Minibinder variants against ribosomal protein bL17

The target was the bacterial large ribosomal subunit protein bL17.

Target sequence: MPTPRRAPRFGGSAAHQRLLLANMAASLFAAEGIVTTEAKAKALRPVAEKLITKAKKAHGSEDGSARRVHLMRQIQGYLGDSEMTAKLVKEVAPRYAQRNGGYIRILKLGTRQGDAAPMARIELV

Starting binder: QYALFVDLEEDDAELREFIRRLLRAAAESDEAYRELIREYNERYLRRFRERHPGEDDSWFDEFYR

This is the structural model for those sequences.
Amino acid sequence: MPTPRRAPRFGGSAAHQRLLLANMAASLFAAEGIVTTEAKAKALRPVAEKLITKAKKAHGSEDGSARRVHLMRQIQGYLGDSEMTAKLVKEVAPRYAQRNGGYIRILKLGTRQGDAAPMARIELV
Amino acid sequence: QYALFVDLEEDDAELREFIRRLLRAAAESDEAYRELIREYNERYLRRFRERHPGEDDSWFDEFYR
Repeated sequence: MPTPRRAPRFGGSAAHQRLLLANMAASLFAAEGIVTTEAKAKALRPVAEKLITKAKKAHGSEDGSARRVHLMRQIQGYLGDSEMTAKLVKEVAPRYAQRNGGYIRILKLGTRQGDAAPMARIELV
Repeated sequence: QYALFVDLEEDDAELREFIRRLLRAAAESDEAYRELIREYNERYLRRFRERHPGEDDSWFDEFYR
């Protein structure tokens, strides 16, 4: 079934989904933990882990190198904002230099009243 | 650290602007950062109560901090 009619639409469902996930990822990196529905947290986890992996590679690449420029452009292309990208590459990713995967934890929180939505906390480890 | 409450009911433009404010506040001080998280979560709870009047919201306090 489609999302509520108030959901943003700018050229199709792929663009909407990308914007939704990008905003959630930016929120996660900025706040280091967010509470949302379990369904959204599960969808966000692989996106956020892939972004952290790219950011780790960018962080480990030589300043000015073609590889670093390329990785930074990919991250900024996804997040749509240079401040959000900088937070991820300069502050978040270095924490995981010595870890391969497992950057994100999901904690189930039970159902939200009103619509009985299953809620979860998704956070950086 | 406080967890930020995010769901589909948020305006995308409003959320993106809040994220920018949060990043700038974090660069300024921990207190500015925490105050913004508190302010946003209190607004989220207020919107939830408006949409679900009389519903139990005790679950919110467990994740406010």

All structures and outcomes described here were computational predictions about the binding interface, and none was measured.

1. The binder edits A3G/F5Y replaced Ala3 and Phe5 in the N-terminal loop, which rested on target strand residues Ile34 and Val35, respectively. In brief, the prediction was far worse. The variant could not be placed reliably, and the starting binder remained the parent sequence. Glycine may have loosened the loop, or the tyrosine hydroxyl may have suited the nonpolar surface poorly.

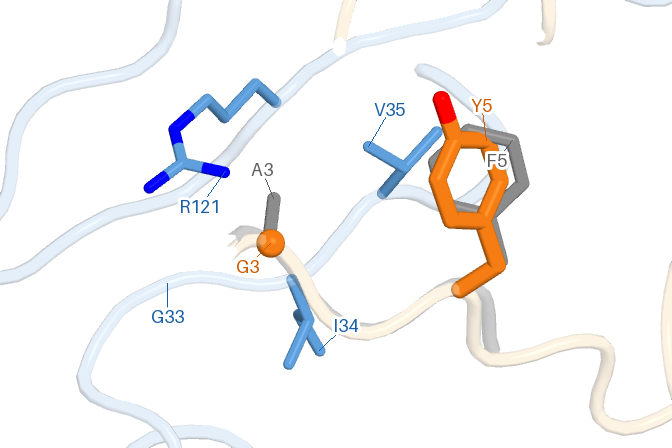
A3G/F5Y near target Ile34 and Val35, with old side chains in gray, new ones in orange and target residues in blue. Throughout, dashed lines are the polar contacts of just the one model drawn; the text counts only contacts that most of the models share.

2. L23E put a carboxylate in helix 1, where the binder's Leu23 lay against target Ala30, Glu83, Met84 and Lys87. Predicted binding came out much weaker than for the parent sequence, with no dependable bound arrangement. Glutamate probably gave up a hydrophobic contact while bringing negative charge close to the target's Glu83.

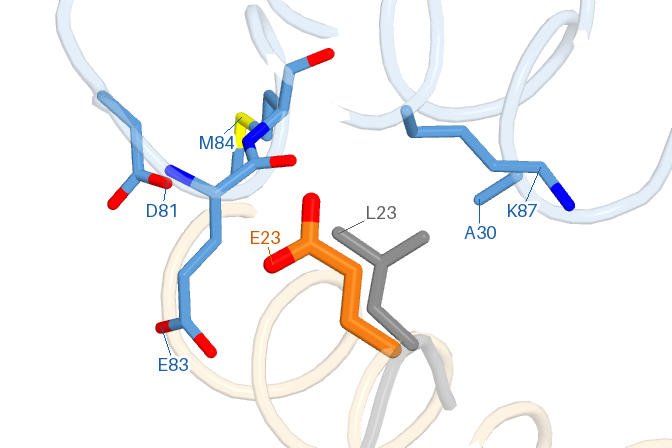
L23E overlaid on the parent's pose, with target Ala30, Glu83, Met84 and Lys87.

3. Q1M/A3Q/R20H changed the binder's Gln1, which grazed target Ala31 and Glu32, its Ala3, which touched target Ile34, and its Arg20, which formed a salt bridge from helix 1 to target Asp81. Introduced into the parent sequence, the edits produced a large loss in predicted binding. The binder's placement became uncertain. Removing the salt bridge was a plausible cause, though no edit was tested separately.

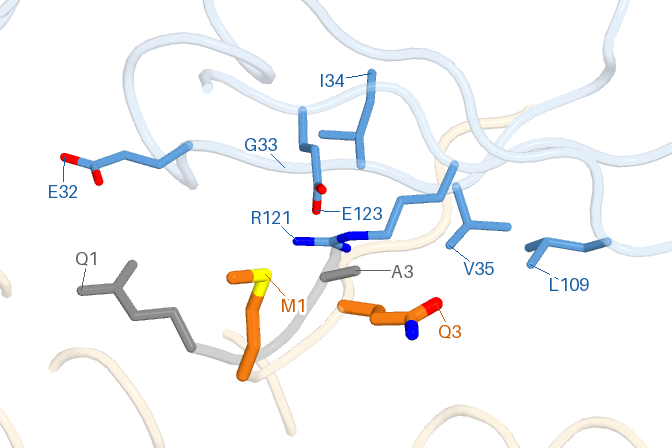
A3Q and Q1M near target Glu32, Ile34, Val35 and Arg121.

4. The binder was changed by H52Y, at a loop histidine that sat against target Gly114. What followed for predicted binding was a large enhancement. The new tyrosine kept that contact and also reached target Asp115, packing against it and forming a hydrogen bond, while the binder's Asp7 picked up target Thr37. The longer, hydroxyl-tipped side chain probably spanned a gap that histidine could not. This variant became the parent sequence.

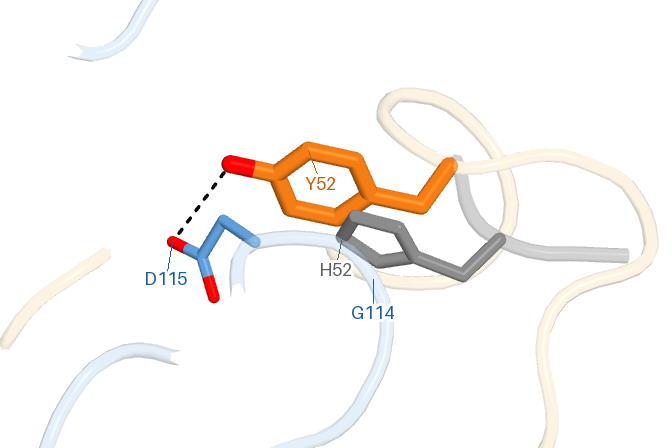
H52Y beside target Gly114 and Asp115.

5. R16E/L23Y/I37R altered helices 1 and 2. The binder's Arg16 had touched target Met84 and hydrogen-bonded to target Asn23 and the backbone of Leu79 and Gly80. Its Leu23 had covered the patch around target Met84, and its Ile37 had only brushed target Ala31. For this variant, predicted affinity fell sharply relative to the parent sequence, and no convincing complex emerged. Glutamate cannot donate arginine's hydrogen bonds and tyrosine may have crowded the leucine site, so either could have contributed.

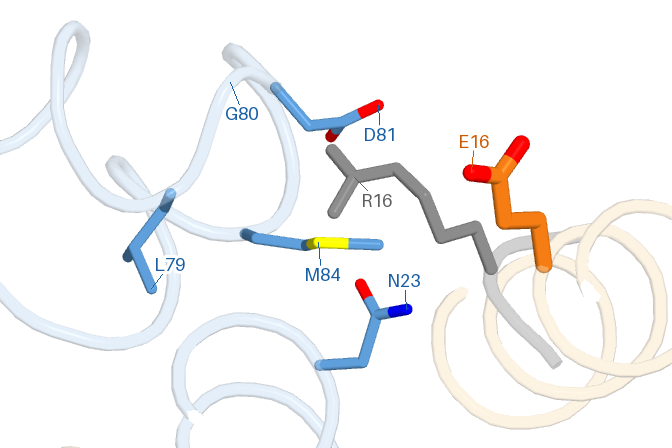
R16E overlaid on the parent's pose, with target Asn23, Leu79, Gly80 and Asp81.

6. A3P/F5H replaced the binder's Ala3, by now only skimming target Gly33, Val35 and Arg121, and its Phe5, which lay on target Val35. The computed verdict, in short, was much worse. Proline nevertheless settled against target Ile34, Val35 and Arg121, and histidine still touched Val35. The contacts did not explain the loss, although a more polar ring may have been a poorer partner for valine.

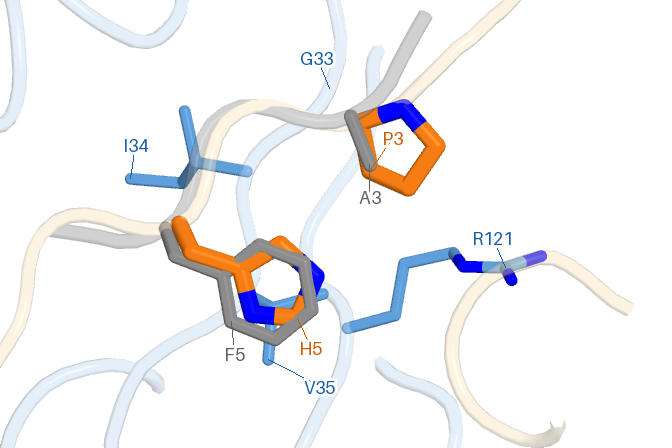
A3P/F5H with target Ile34, Val35 and Arg121.

7. A3P/I19L/R65Q combined the same proline with edits at the binder's Ile19, which met target Ala26, Ser27 and Met84 from helix 1, and its terminal Arg65, which hardly reached target Arg121. Modelled binding came out stronger than for the parent sequence. Proline again engaged target Ile34, Val35 and Arg121, and leucine added target Ala30 to isoleucine's contacts. The binder's Leu15 took over packing against target Asn23 from its Arg16, which also lost a hydrogen bond to target Gly80. Fuller nonpolar packing may have helped, but no single edit could be credited. All three were carried forward.

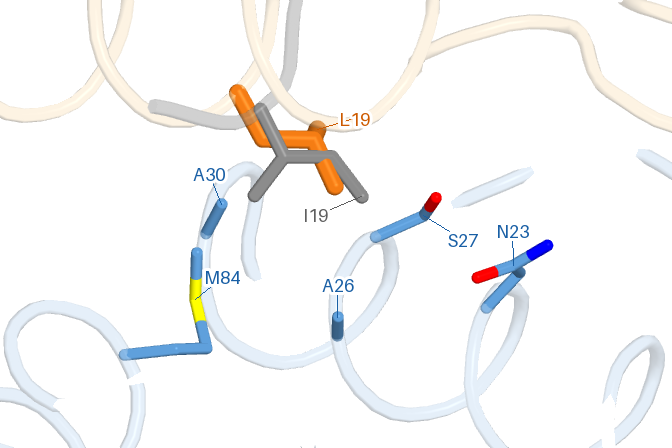
I19L among target Ala26, Ser27, Ala30 and Met84.

8. F5Y/L19V/F63S changed three hydrophobic binder residues. Phe5 had rested on target Val35, and Leu19 on target Ala26, Ser27, Ala30 and Met84. Phe63, in helix 3, had covered target Leu109 and Met119 while its backbone hydrogen-bonded to target Arg121. In the parent sequence, these edits produced a steep loss in predicted binding. Tyrosine stayed on target Val35, but valine reached only target Ala26 and Ser27, and serine made no lasting contact. Shrinking two nonpolar side chains at once was the likely cost.

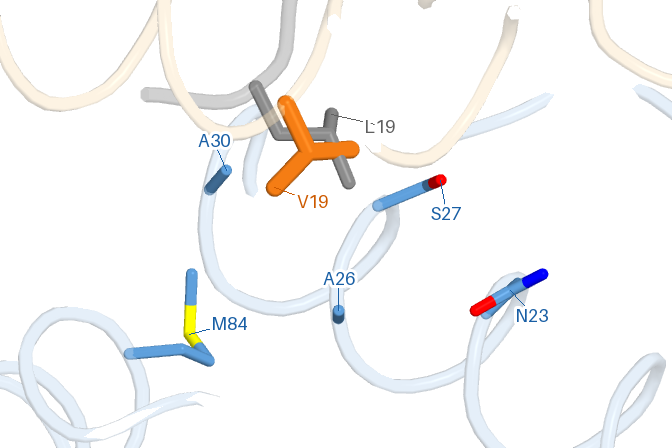
L19V facing target Ala26, Ser27, Ala30 and Met84.

9. The binder was changed by F5H alone, at the ring lying on target Val35. What followed was severe impairment of predicted binding. Histidine still touched that valine, but the binder's Asp7 lost target Thr37 and its Phe48 lost target Gln113. With the rest of this sequence unchanged, phenylalanine seemed to seat the loop better than the smaller, more polar ring.

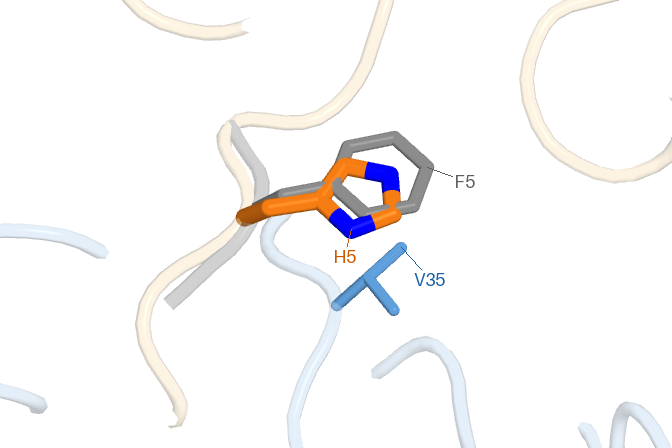
F5H next to target Val35.

10. L4N/D7I/F63V replaced the binder's Leu4, which touched target Ala31 and paired backbone to backbone with target Gly33 and Val35. It also replaced the binder's Asp7, which contacted target Thr36, Thr37 and Lys40 and formed a salt bridge with target Arg112, and its Phe63, on target Leu109 and Met119. Expected affinity fell far below that of the parent sequence. The binder shifted, so that its Phe5 and Ile7 paired with the backbone of target Val35, its Asn4 and Val63 leaned on that valine, and its Pro3 lost its contacts. The loop had apparently slipped out of register along the target strand.

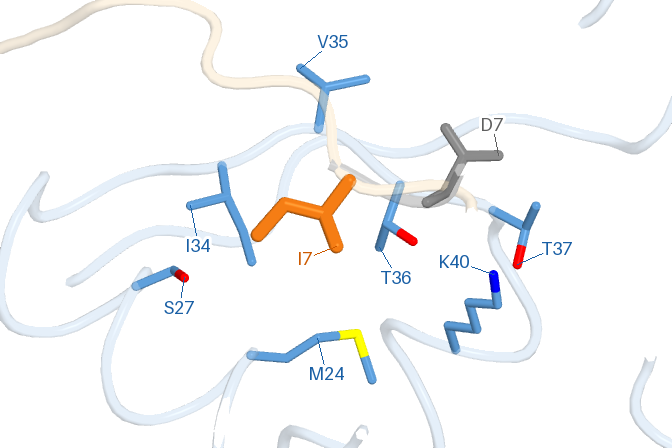
D7I with target Met24, Ile34, Val35 and Thr36.

11. F63W enlarged the binder's ring over target Leu109 and Met119. In a word, the prediction was neutral. Tryptophan kept both contacts, added target Gly110, Thr111 and Arg112, and hydrogen-bonded to the backbone of target Leu109, while the bond to target Arg121 disappeared. Phenylalanine may already have supplied most of the useful packing, and the edit was not kept.

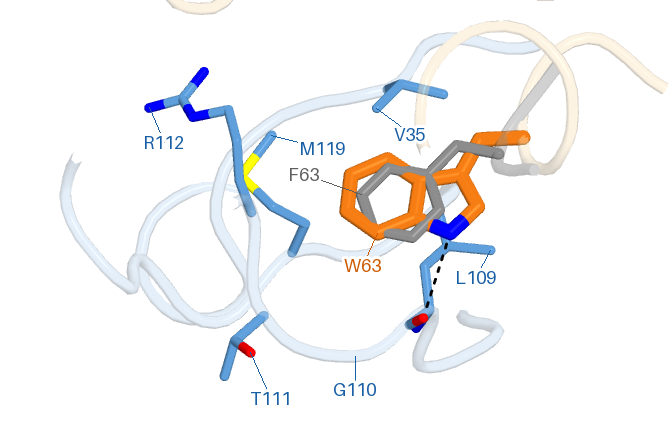
F63W along target Leu109, Gly110, Thr111, Arg112 and Met119.

12. V6Y/L19V/F48Y changed the binder's Val6, which touched target Ile34 and paired with the backbone of target Val35, its Leu19, on the patch around target Ala26, and its Phe48, which met target Arg112 and Gln113 from helix 2. Predicted binding came out far weaker than for the parent sequence, and no trustworthy placement was found. Tyrosine may have been too bulky at position 6, and L19V had also appeared in an earlier losing variant, but neither was isolated.

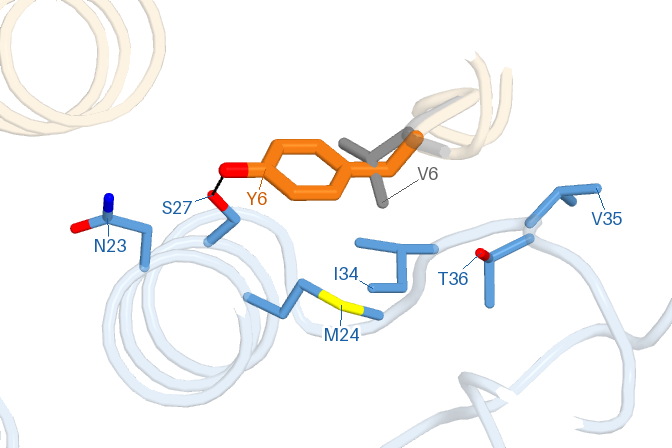
V6Y near target Met24, Ser27, Ile34 and Val35.

13. F5H/Y33R replaced the binder's Phe5, on target Val35, and its Tyr33, which hydrogen-bonded from helix 2 to the backbone of target Ala31. Introduced into the parent sequence, the pair produced no net change in predicted binding and was not retained. Arginine preserved the hydrogen bond, while histidine made only glancing contact. The binder's Leu8 gained target Leu20 and Lys40 and its Phe63 gained target Thr111, but its Asp7 lost packing and its salt bridge. Since F5H alone had been very costly, Y33R appeared to compensate, perhaps through this rearrangement.

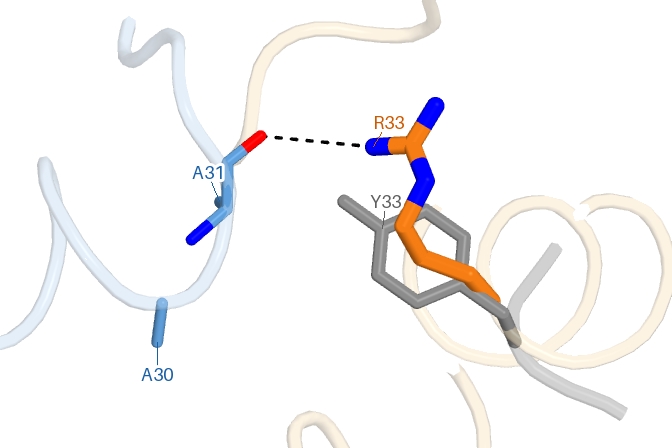
Y33R beside target Ala30 and Ala31.

14. The binder was changed by F63V, removing the ring that lay across target Leu109 and Met119. The predicted consequence was impaired binding. Valine held on to target Leu109 but lost Met119 and the backbone hydrogen bond to Arg121. Together with the tolerance of tryptophan, this suggested that the site needed a large side chain to span it.

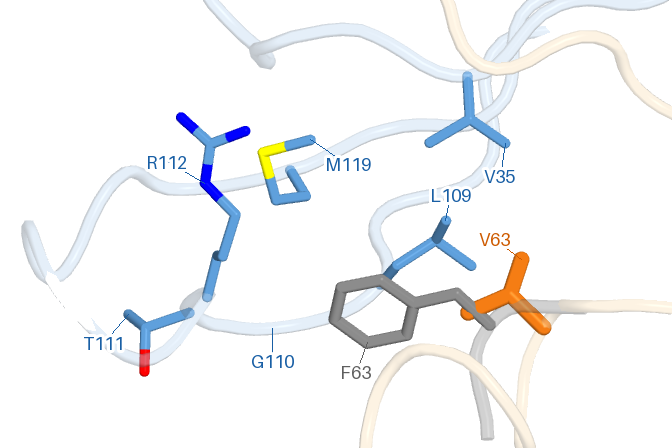
F63V with target Leu109 and Met119.

15. D12G/S58G/F63W replaced the binder's Asp12, which touched target Leu19 and hydrogen-bonded to target Asn23 from helix 1, its Ser58, in helix 3 with no consistent partner, and its Phe63, on target Leu109 and Met119. Computed affinity stayed level with the parent sequence, which was retained. Glycine scarcely reached target Asn23, tryptophan repeated its broader contacts, and the backbone of the binder's Gln65 bonded to target Arg121. As F63W alone had been neutral, the aspartate and serine seemed dispensable here.

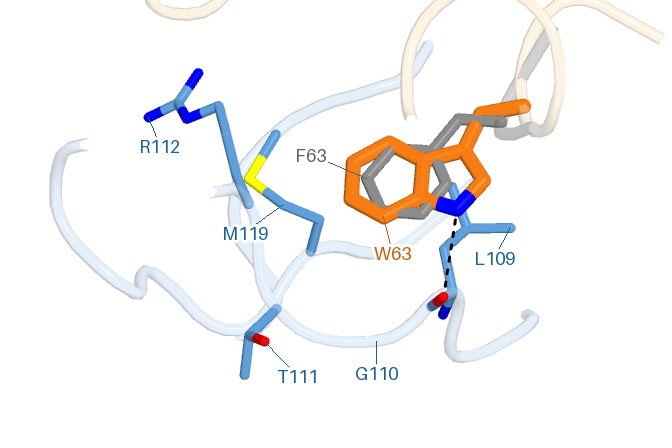
F63W against target Leu109, Thr111, Arg112 and Met119.

16. D12T/L22R/Y33R changed the binder's Asp12 and Tyr33, hydrogen-bonded to target Asn23 and Ala31 respectively, and its Leu22, which covered target Ala30 and Ala31 from helix 1. Put briefly, the prediction was far worse. Threonine merely touched target Asn23, and the binder's Arg33 found no stable contact. Its Arg22 stayed on both alanines and bonded to the backbone of target Ala30, but sat close to target Lys87, while its Leu19, Leu23 and Phe48 each lost some packing. Charge repulsion was a reasonable suspect, though L22R was not tested alone.

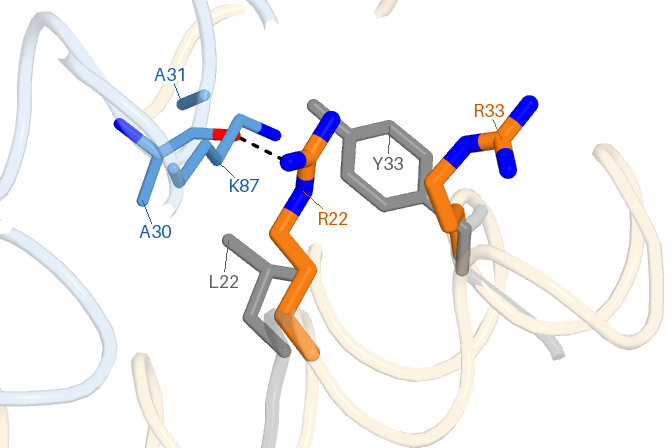
L22R and Y33R near target Ala30, Ala31 and Lys87.

17. F48Y/Y64S replaced the binder's Phe48, against target Arg112 and Gln113, and its Tyr64, which only brushed target Arg121 from helix 3. Predicted binding came out stronger than for the parent sequence. The new tyrosine kept the ring's contacts and hydrogen-bonded to the backbone of target Gln113, while serine stayed peripheral. The binder's Phe63 gained target Gly110 and Thr111 and its Gln65 bonded to target Arg121, although contacts from its Asp7 to target Thr37 and its Leu19 to target Met84 were lost. The added hydroxyl, a resettled C-terminus or both may have helped. Both edits were kept.

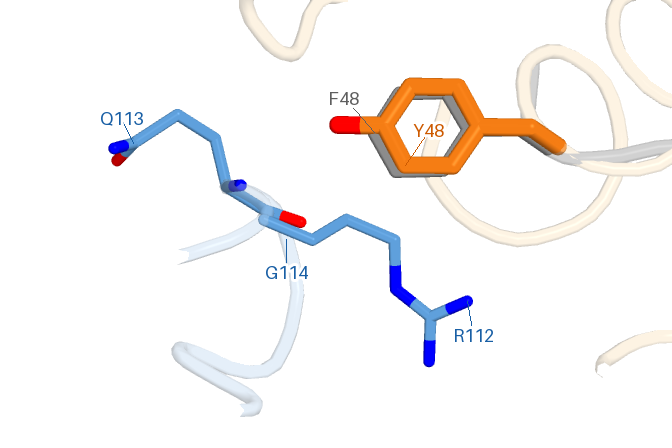
F48Y beside target Arg112, Gln113 and Gly114.

18. L36A shortened the binder's Leu36, a helix 2 residue with no persistent target contact. Introduced into the parent sequence, it produced no net change in modelled binding and was not adopted. Alanine likewise stayed clear of the target, which probably explained the indifference.

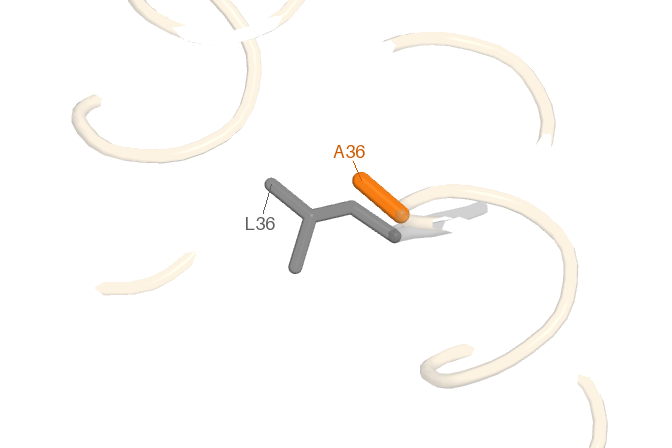
L36A, with no target residue near enough to be drawn.

The best design was variant 17, which carried A3P/I19L/F48Y/H52Y/Y64S/R65Q and was predicted to bind far better than the starting binder.

Final sequence: QYPLFVDLEEDDAELREFLRRLLRAAAESDEAYRELIREYNERYLRRYRERYPGEDDSWFDEFSQ

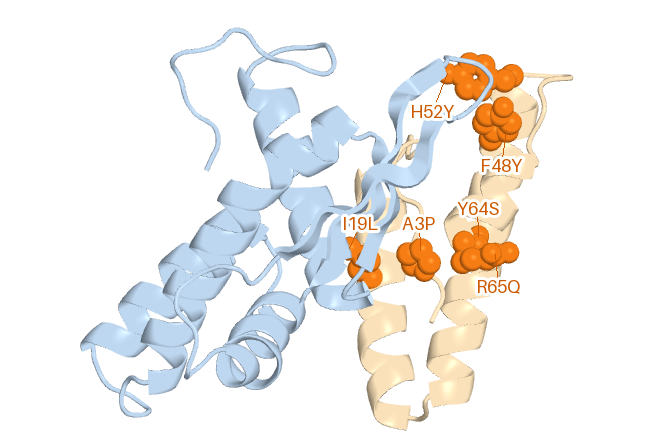
The whole final complex, with the target in pale blue, the binder in pale orange and side chains that differ from the start as orange spheres.

The predictions favored a binder that held three parts of the target. Along the target strand from Gly33 to Thr36, they favored backbone pairing through the binder's Leu4 and Val6, nonpolar packing from its Pro3 and Phe5, and an aspartate at position 7 facing target Lys40 and Arg112. On the target helices, they favored binder leucines at 19, 22 and 23, bordered by a hydrogen-bonding Arg16 and by arginines at 20 and 24 paired with target Asp81 and Glu83. From target Leu109 to Met119, they favored aromatic side chains, with a large ring at binder position 63 and tyrosines at 48 and 52 that both packed and formed hydrogen bonds. H52Y was the only gain traced to a single edit.

The predictions disfavored glutamate at binder position 23, valine at 63 and histidine at 5, the last tolerated only alongside Y33R. Less certainly, because the edits came in groups, they argued against extra bulk at 6, a smaller side chain at 19, charge reversal at 16 and positive charge at 22, next to target Lys87.